The target was a bacterial SnoaL-like domain-containing protein. Its binding site lay mainly along the helices and connecting loop near the N terminus, with a more distant stretch of the chain at one edge.

Target sequence: MIEREQIIESYFESWINKNNVILRKIFDPDIIYSECYGPEYHGLHAIESWFEDWNKRGTVFVWSIKQFIHQGNLTAVEWYFKCEYEAEVGEFDGVSLIEFNNDNLIVNLKEFQSKIPHYYPYK

The starting design was a helical minibinder of 83 residues: RRYTASELEAIGAERLDANIEELGLNTRQQTRFLLIVLRLFYPRFAALRARSVGGTFSDAQVEEYRAMMREVFREAREEYLAQ

Here is the predicted structure of the unmutated complex.
Amino acid sequence: MIEREQIIESYFESWINKNNVILRKIFDPDIIYSECYGPEYHGLHAIESWFEDWNKRGTVFVWSIKQFIHQGNLTAVEWYFKCEYEAEVGEFDGVSLIEFNNDNLIVNLKEFQSKIPHYYPYK
Amino acid sequence: RRYTASELEAIGAERLDANIEELGLNTRQQTRFLLIVLRLFYPRFAALRARSVGGTFSDAQVEEYRAMMREVFREAREEYLAQ
Repeated sequence: MIEREQIIESYFESWINKNNVILRKIFDPDIIYSECYGPEYHGLHAIESWFEDWNKRGTVFVWSIKQFIHQGNLTAVEWYFKCEYEAEVGEFDGVSLIEFNNDNLIVNLKEFQSKIPHYYPYK
Repeated sequence: RRYTASELEAIGAERLDANIEELGLNTRQQTRFLLIVLRLFYPRFAALRARSVGGTFSDAQVEEYRAMMREVFREAREEYLAQ
């Protein structure tokens, strides 16, 4: 599990550093990546294209991990995310549900977001 | 001429592949080696990119990047092989 956590940490750092080298070493060639905004990327080539294109128009400022939950080949990671894309700030909490194969390649990744700031309607 | 970050990344990717081949790493071993490489690489690359002009790099900065990659892989191989 420590190796899988390090893989996820390094993946998040790749966006912070705008460096694509790790992508082909952590994603299965047939990866299915469901982004929290709705797009779904099929295969490593699609993720590489998305990474390159997105980083021409945006910057990820923060992608910090709050916790990991592991069971079998699945890892859930809770995080906080902040970026700017085409001059608009994106900021939210989220969770990724990540499935690894026996070689510790990511074969499926689903992202879910939660709006912030949170507010308390029944104080 | 000026070089893009993608052109530098291509140099890094080629050196990673060469090191993986020279070490004869299987898939699990490649992941472990890469985690060492990235821990050494990210701070150095962040410093170099902070000195870029408009997200591009001069000939001198490309040579600096090549030297950085040589050191990163030398250190990463030493650490990997010591395990």

The binder's second helix supplied most of the starting interface. Its T31, L34 and L38 lay against the target's I7 or I22, flanked by R28 near the target's E3 and Y42 near the target's N17. The first helix reached the target's R24 and K25. All structures were computed, and each effect described here reflects a model's assessment of the predicted interface rather than a measurement.

## Design 1: position 42

Changing Y to H at position 42 gave a predicted loss against the starting design. The tyrosine had rested on the target's E13, N17 and N19, and the smaller imidazole may have covered this polar surface less well. The variant could not be placed reliably.

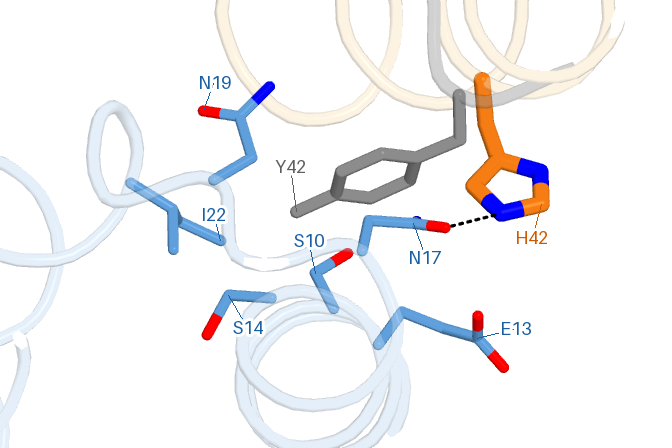
Y to H at position 42, with the old side chain in gray, the new in orange, and target residues including E13, N17 and N19 in blue. In every panel, a dashed line is a polar contact in that particular model; the text counts only contacts that most of the models share.

## Design 2: positions 42 and 49

With Y to F at position 42 and R to I at position 49, predicted binding was reduced. The pair removed the tyrosine hydroxyl and a second-helix arginine that had grazed the target's N17 and K18. Losing polar groups beside a polar loop is a plausible cause, although the new contacts were uncertain.

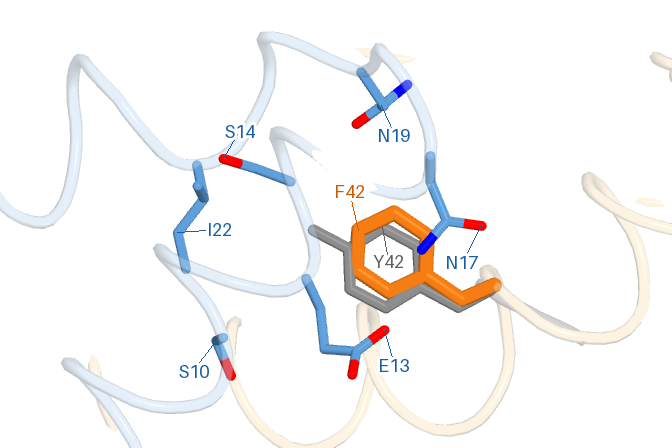
Y to F at position 42, overlaid on the earlier pose beside the target's E13, N17 and N19.

## Design 3: positions 38 and 42

The combination of L to R at position 38 and Y to F at position 42 was predicted to be damaging. Binder L38 had made a hydrophobic contact with the target's I22, where a charged group would probably be costly to bury. No dependable pose emerged, and the missing hydroxyl at position 42 may also have mattered.

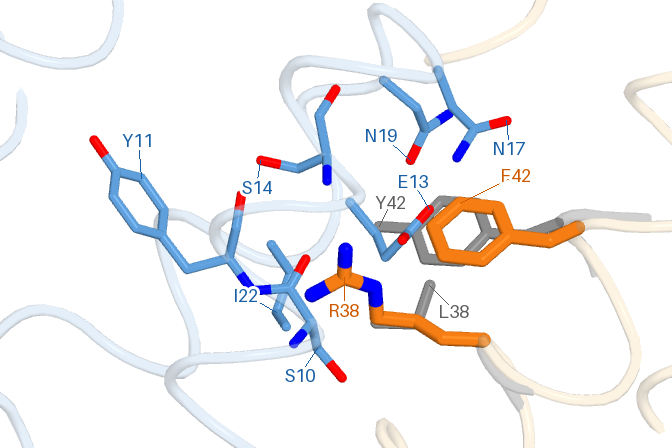
L to R at position 38 and Y to F at position 42, overlaid on the earlier pose near the target's E13, N19 and I22.

## Design 4: positions 16 and 49

Mutating L to D at position 16 and R to H at position 49 made the design less likely to bind, by the model. On the first helix, L16 had only brushed the target's V21, R24 and K25. The nearby positive charges apparently did not make aspartate useful enough to offset any cost of the pair, whose placement was unresolved.

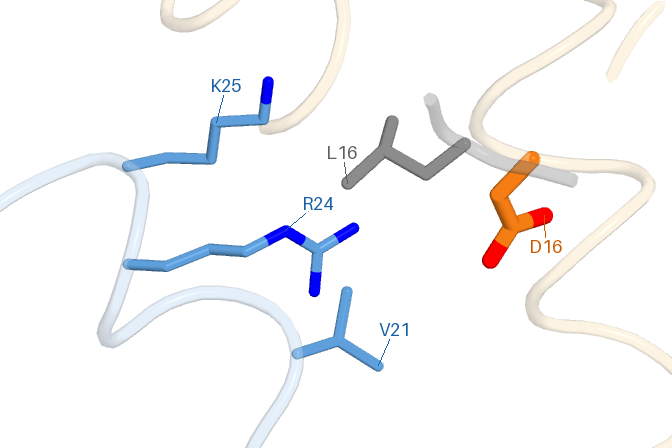
L to D at position 16, with the target's V21, R24 and K25.

## Design 5: positions 41 and 42

For F to I at position 41 with Y to F at position 42, the predicted effect was negative. Both original rings had met the target's N19, F41 only lightly. Altering them together may have loosened the fit against that loop, but no trustworthy pose was available to confirm this.

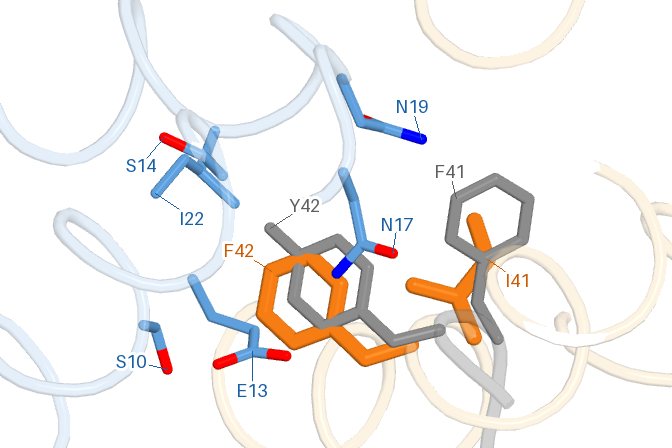
F to I at position 41 and Y to F at position 42, near the target's E13, N17 and N19.

## Design 6: positions 28 and 49

Pairing R to Y at position 28 with R to T at position 49 reduced predicted binding. Binder R28 had formed a salt bridge with the target's E3, which a neutral tyrosine cannot reproduce. The new arrangement was uncertain, as was each mutation's share of the loss.

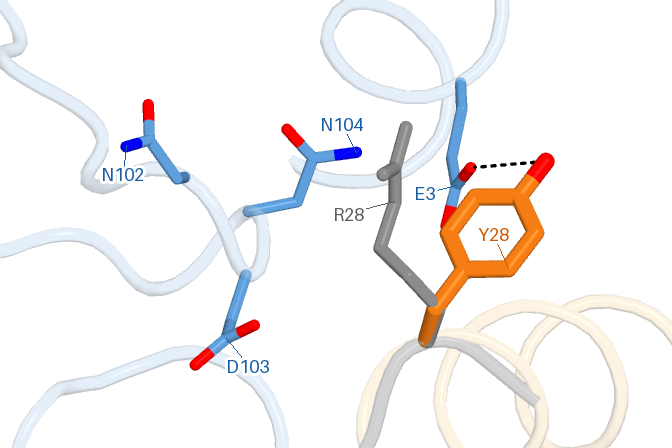
R to Y at position 28, with the target's E3, D103 and N104.

## Design 7: positions 13 and 49

The mutations A to E at position 13 and R to E at position 49 produced a predicted loss. Binder A13 had made a backbone hydrogen bond to the target's R24. Glutamates might seem suited to the target's R24 and K18, yet the model found no convincing way to seat this variant.

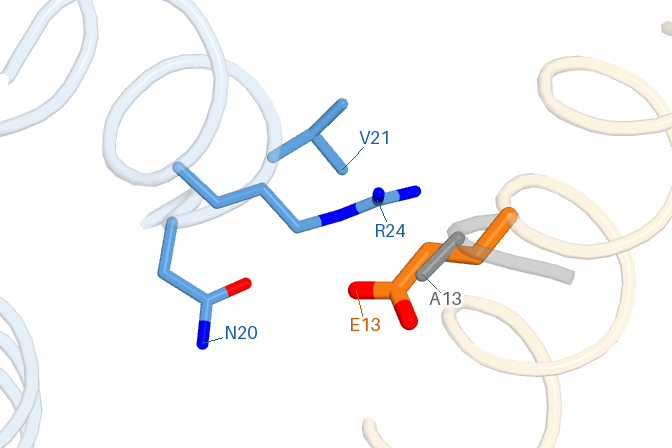
A to E at position 13, beside the target's N20, V21 and R24.

## Design 8: positions 35 and 41

Together, L to M at position 35 and F to Y at position 41 were predicted to be damaging. Binder L35 had leaned on the target's Q6, while F41 skimmed the target's N19. Both changes were conservative, and without a reliable pose the contacts offered no explanation.

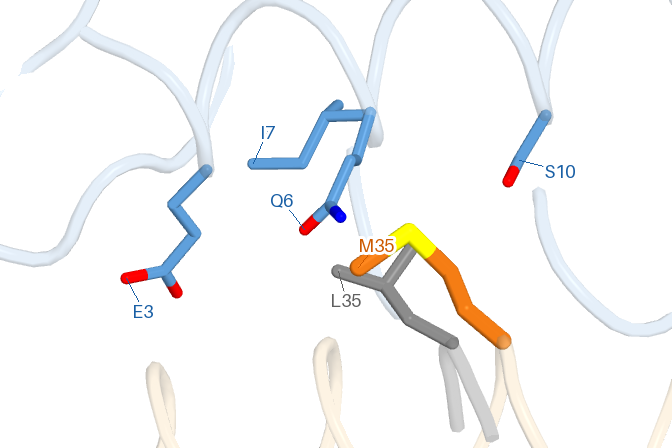
L to M at position 35, with the target's Q6, I7 and S10.

## Design 9: position 34

On its own, L to F at position 34 had a negative predicted effect, leaving the start as the best design so far. The leucine had fitted against the target's I22 and K25. A rigid ring may have been too bulky there, though its position could not be established.

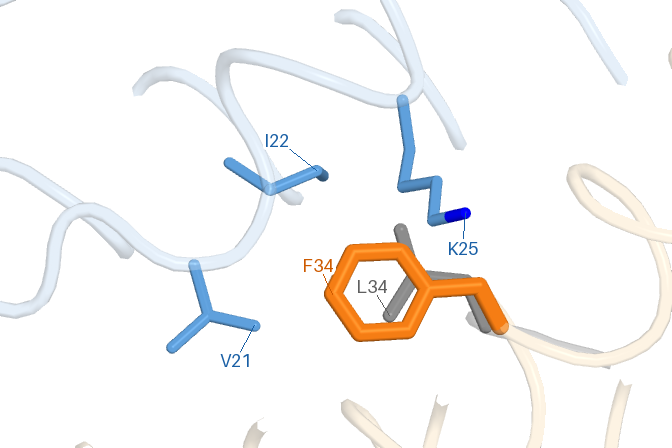
L to F at position 34, near the target's V21, I22 and K25.

## Design 10: position 46

Changing A to S at position 46 gave a large predicted gain. Neither residue held a lasting contact with the target from this second-helix position, so direct contacts did not explain the result. Elsewhere, binder T31 moved from the target's I7 to its K25, and binder L35 reached the target's I22, suggesting that the helix had settled differently. This became the best design so far, and S46 was carried forward.

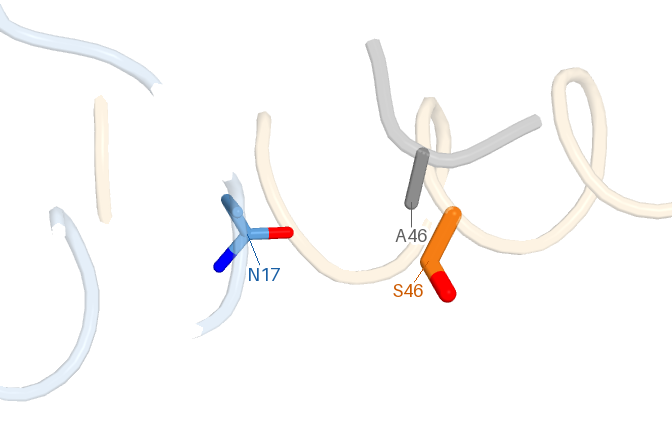
A to S at position 46, with the target's N17.

## Design 11: positions 5 and 9

With A to T at position 5 and E to R at position 9, both on the first helix, predicted binding was improved. Binder E9 had scarcely reached the target's N19. Arginine lay against that residue and hydrogen-bonded to the target's backbone at N17 and K18, where a donor can engage carbonyls as a carboxylate cannot. Position 5 made no persistent contact before or after, so R9 was the likelier contributor, although it was not tested alone. Both mutations were kept.

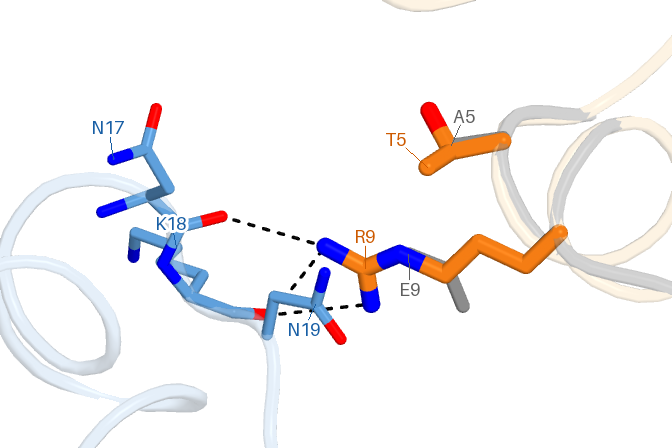
E to R at position 9 and A to T at position 5, with the target's N17, K18 and N19.

## Design 12: position 42

The mutation Y to S at position 42 was predicted to be highly damaging relative to design 11, the best design so far. Serine retained a hydroxyl but lacked the ring that had spanned the target's E13, N17 and N19. The binder no longer had a well-defined pose, which suggested that size and reach mattered here.

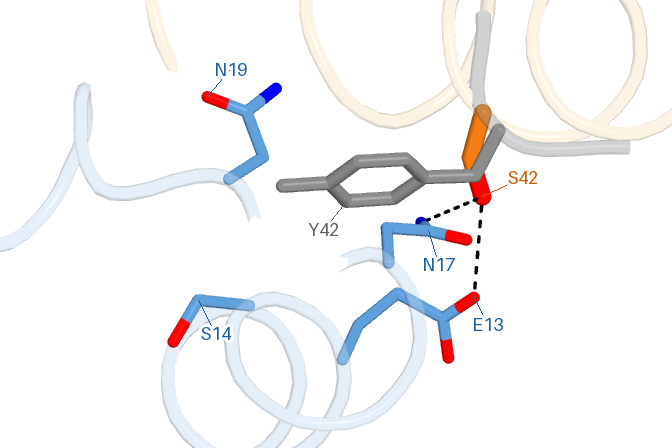
Y to S at position 42, beside the target's E13, N17 and N19.

## Design 13: positions 9 and 28

Combining R to Q at position 9 with R to L at position 28 greatly reduced predicted binding. Glutamine kept the hydrogen bond to the target's K18 backbone but gave up N17 and N19. Leucine hardly met the target's E3, losing the salt bridge and the contact with its N104. Binder L35 also left the target's I22. Either mutation, or both, could have been responsible.

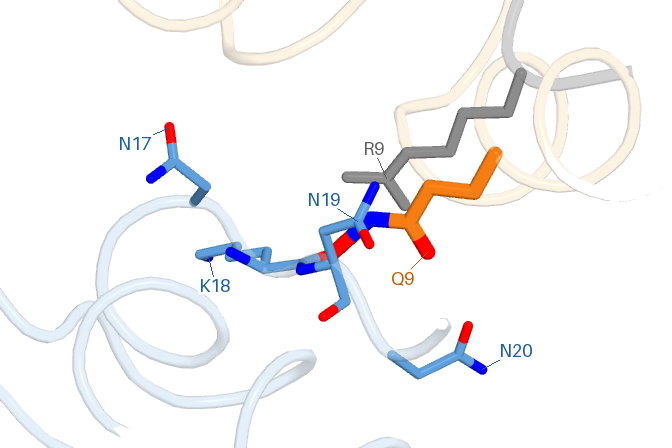
R to Q at position 9, with the target's N17, K18 and N19.

## Design 14: position 38

After L to H at position 38, the design was far less likely to bind, by the model. Leucine had nestled against the target's V21 and I22. The new contacts were unclear, but a polar ring was probably a poor partner for these aliphatic side chains.

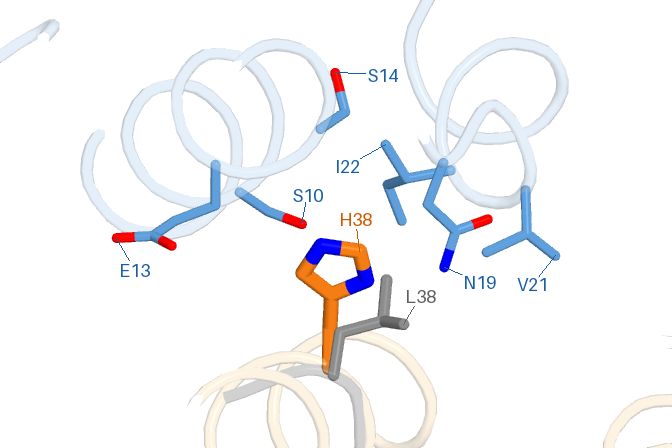
L to H at position 38, overlaid on the earlier pose near the target's N19, V21 and I22.

## Design 15: positions 9 and 38

For R to K at position 9 with L to Y at position 38, the predicted effect was strongly negative. Lysine preserved the charge but not the guanidinium suited to bridging the target's N17 and K18, while tyrosine may have crowded the target's V21 and I22. With no settled pose, both explanations remained tentative.

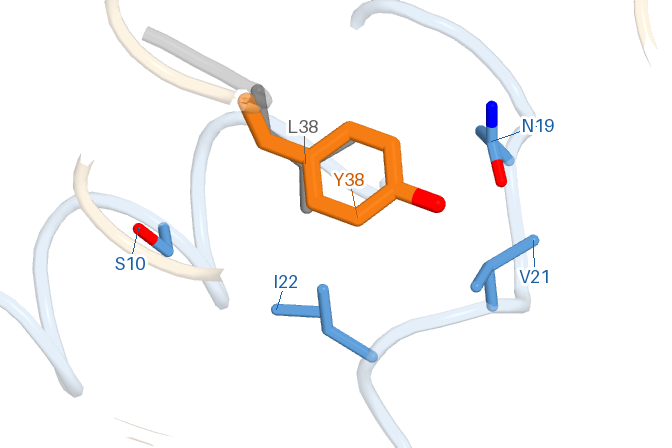
L to Y at position 38, with the target's S10, V21 and I22.

## Design 16: position 30

Mutating Q to D at position 30 led to a predicted loss. Glutamine's hydrogen bond to the target's K25 became a salt bridge, which might have looked like an advantage. The shorter, charged side chain may have paid more in desolvation or strained geometry than the ion pair returned.

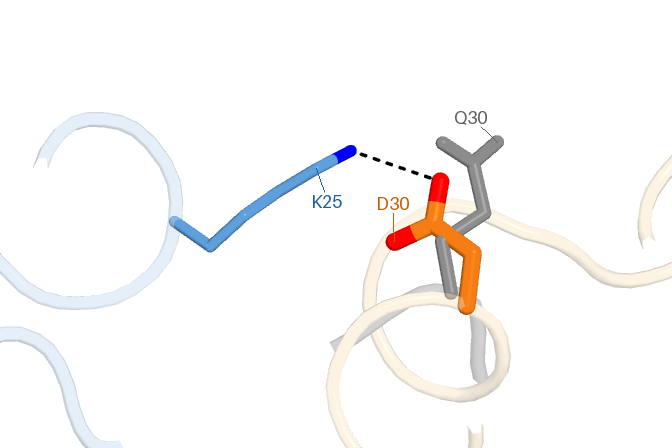
Q to D at position 30, beside the target's K25.

## Design 17: position 42

With Y to T at position 42, predicted binding was sharply reduced. Like serine, threonine was probably too short to replace the ring against the target's E13, N17 and N19, and the binder's placement became uncertain. Design 11 remained the best design so far.

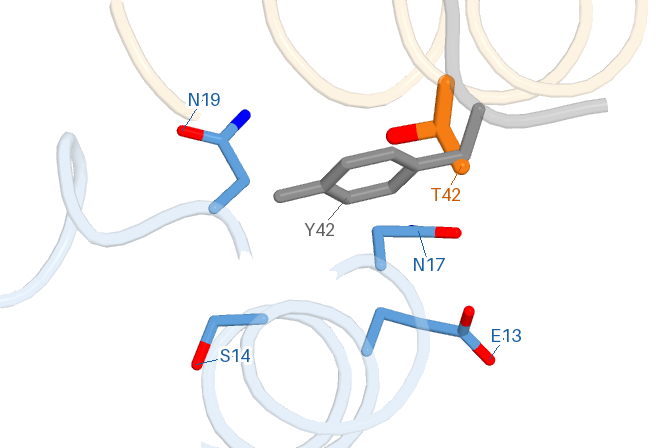
Y to T at position 42, near the target's E13, N17 and N19.

## Design 18: positions 9 and 34

The pairing of R to N at position 9 and L to A at position 34 was predicted to be advantageous. Asparagine lost the bond to the target's N17 but kept the one to its K18 backbone, and both touched and hydrogen-bonded to its N19. Alanine met the target's K25, whereas leucine had covered V21 and I22.

Binder L16, D17 and I20 also closed around the target's K25, D17 through a salt bridge, perhaps because alanine left room. In exchange, binder T31, L35 and L38 lost contact with the target's K25, I22 and V21, respectively. Both mutations were kept, and neither could be credited separately.

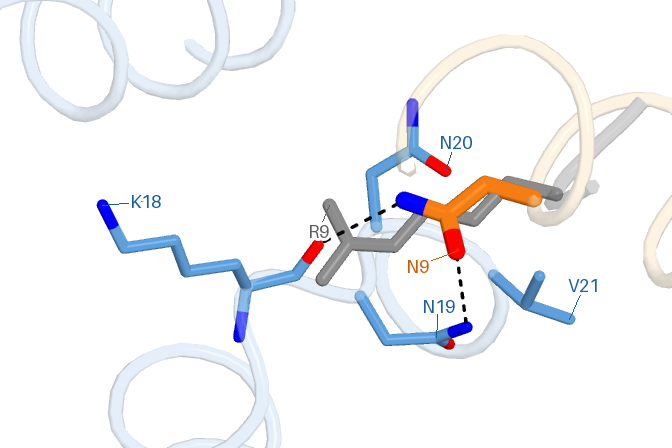
R to N at position 9, with the old binder overlaid on the new pose beside the target's K18 and N19.

## The resulting binder

Design 18 was the best overall: RRYTTSELNAIGAERLDANIEELGLNTRQQTRFALIVLRLFYPRFSALRARSVGGTFSDAQVEEYRAMMREVFREAREEYLAQ

It differed from the start by A to T at position 5, E to N at position 9, L to A at position 34 and A to S at position 46. Together these gave a large predicted gain and a confidently modelled interface.

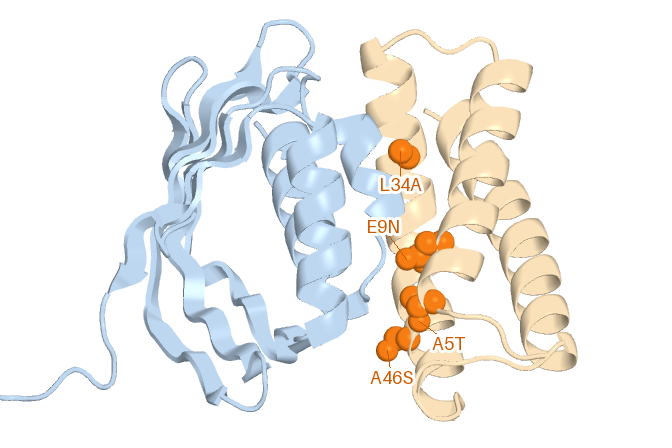
The whole final complex, with the target in pale blue, the binder in pale orange and side chains that differ from the start as orange spheres.

## What the target wants

The predictions favored a helix with an aliphatic middle and polar flanks. Binder L38 lay on the target's I22, and every design with a charged or aromatic replacement fared worse. Binder Y42 covered the target's S10, E13, S14 and N17 and hydrogen-bonded to S10. Histidine, serine and threonine were each disfavored there, while phenylalanine lost out in pairs but was never tested alone. At the other flank, both designs that replaced binder R28 lost ground, each alongside another mutation.

Around the target's K25, the favored arrangement combined hydrophobic L16 and I20, acidic D17 and neutral Q30 from the binder. Alanine was accommodated at position 34, whereas phenylalanine there and aspartate at position 30 were choices to avoid.

Toward the target's K18 and N19, the better designs offered arginine or asparagine at position 9, bonding to the backbone while resting on N19. Glutamine and lysine appeared only in losing pairs, so their own effects were unknown. The predictions also strongly favored serine over alanine at position 46, even without a lasting contact of its own.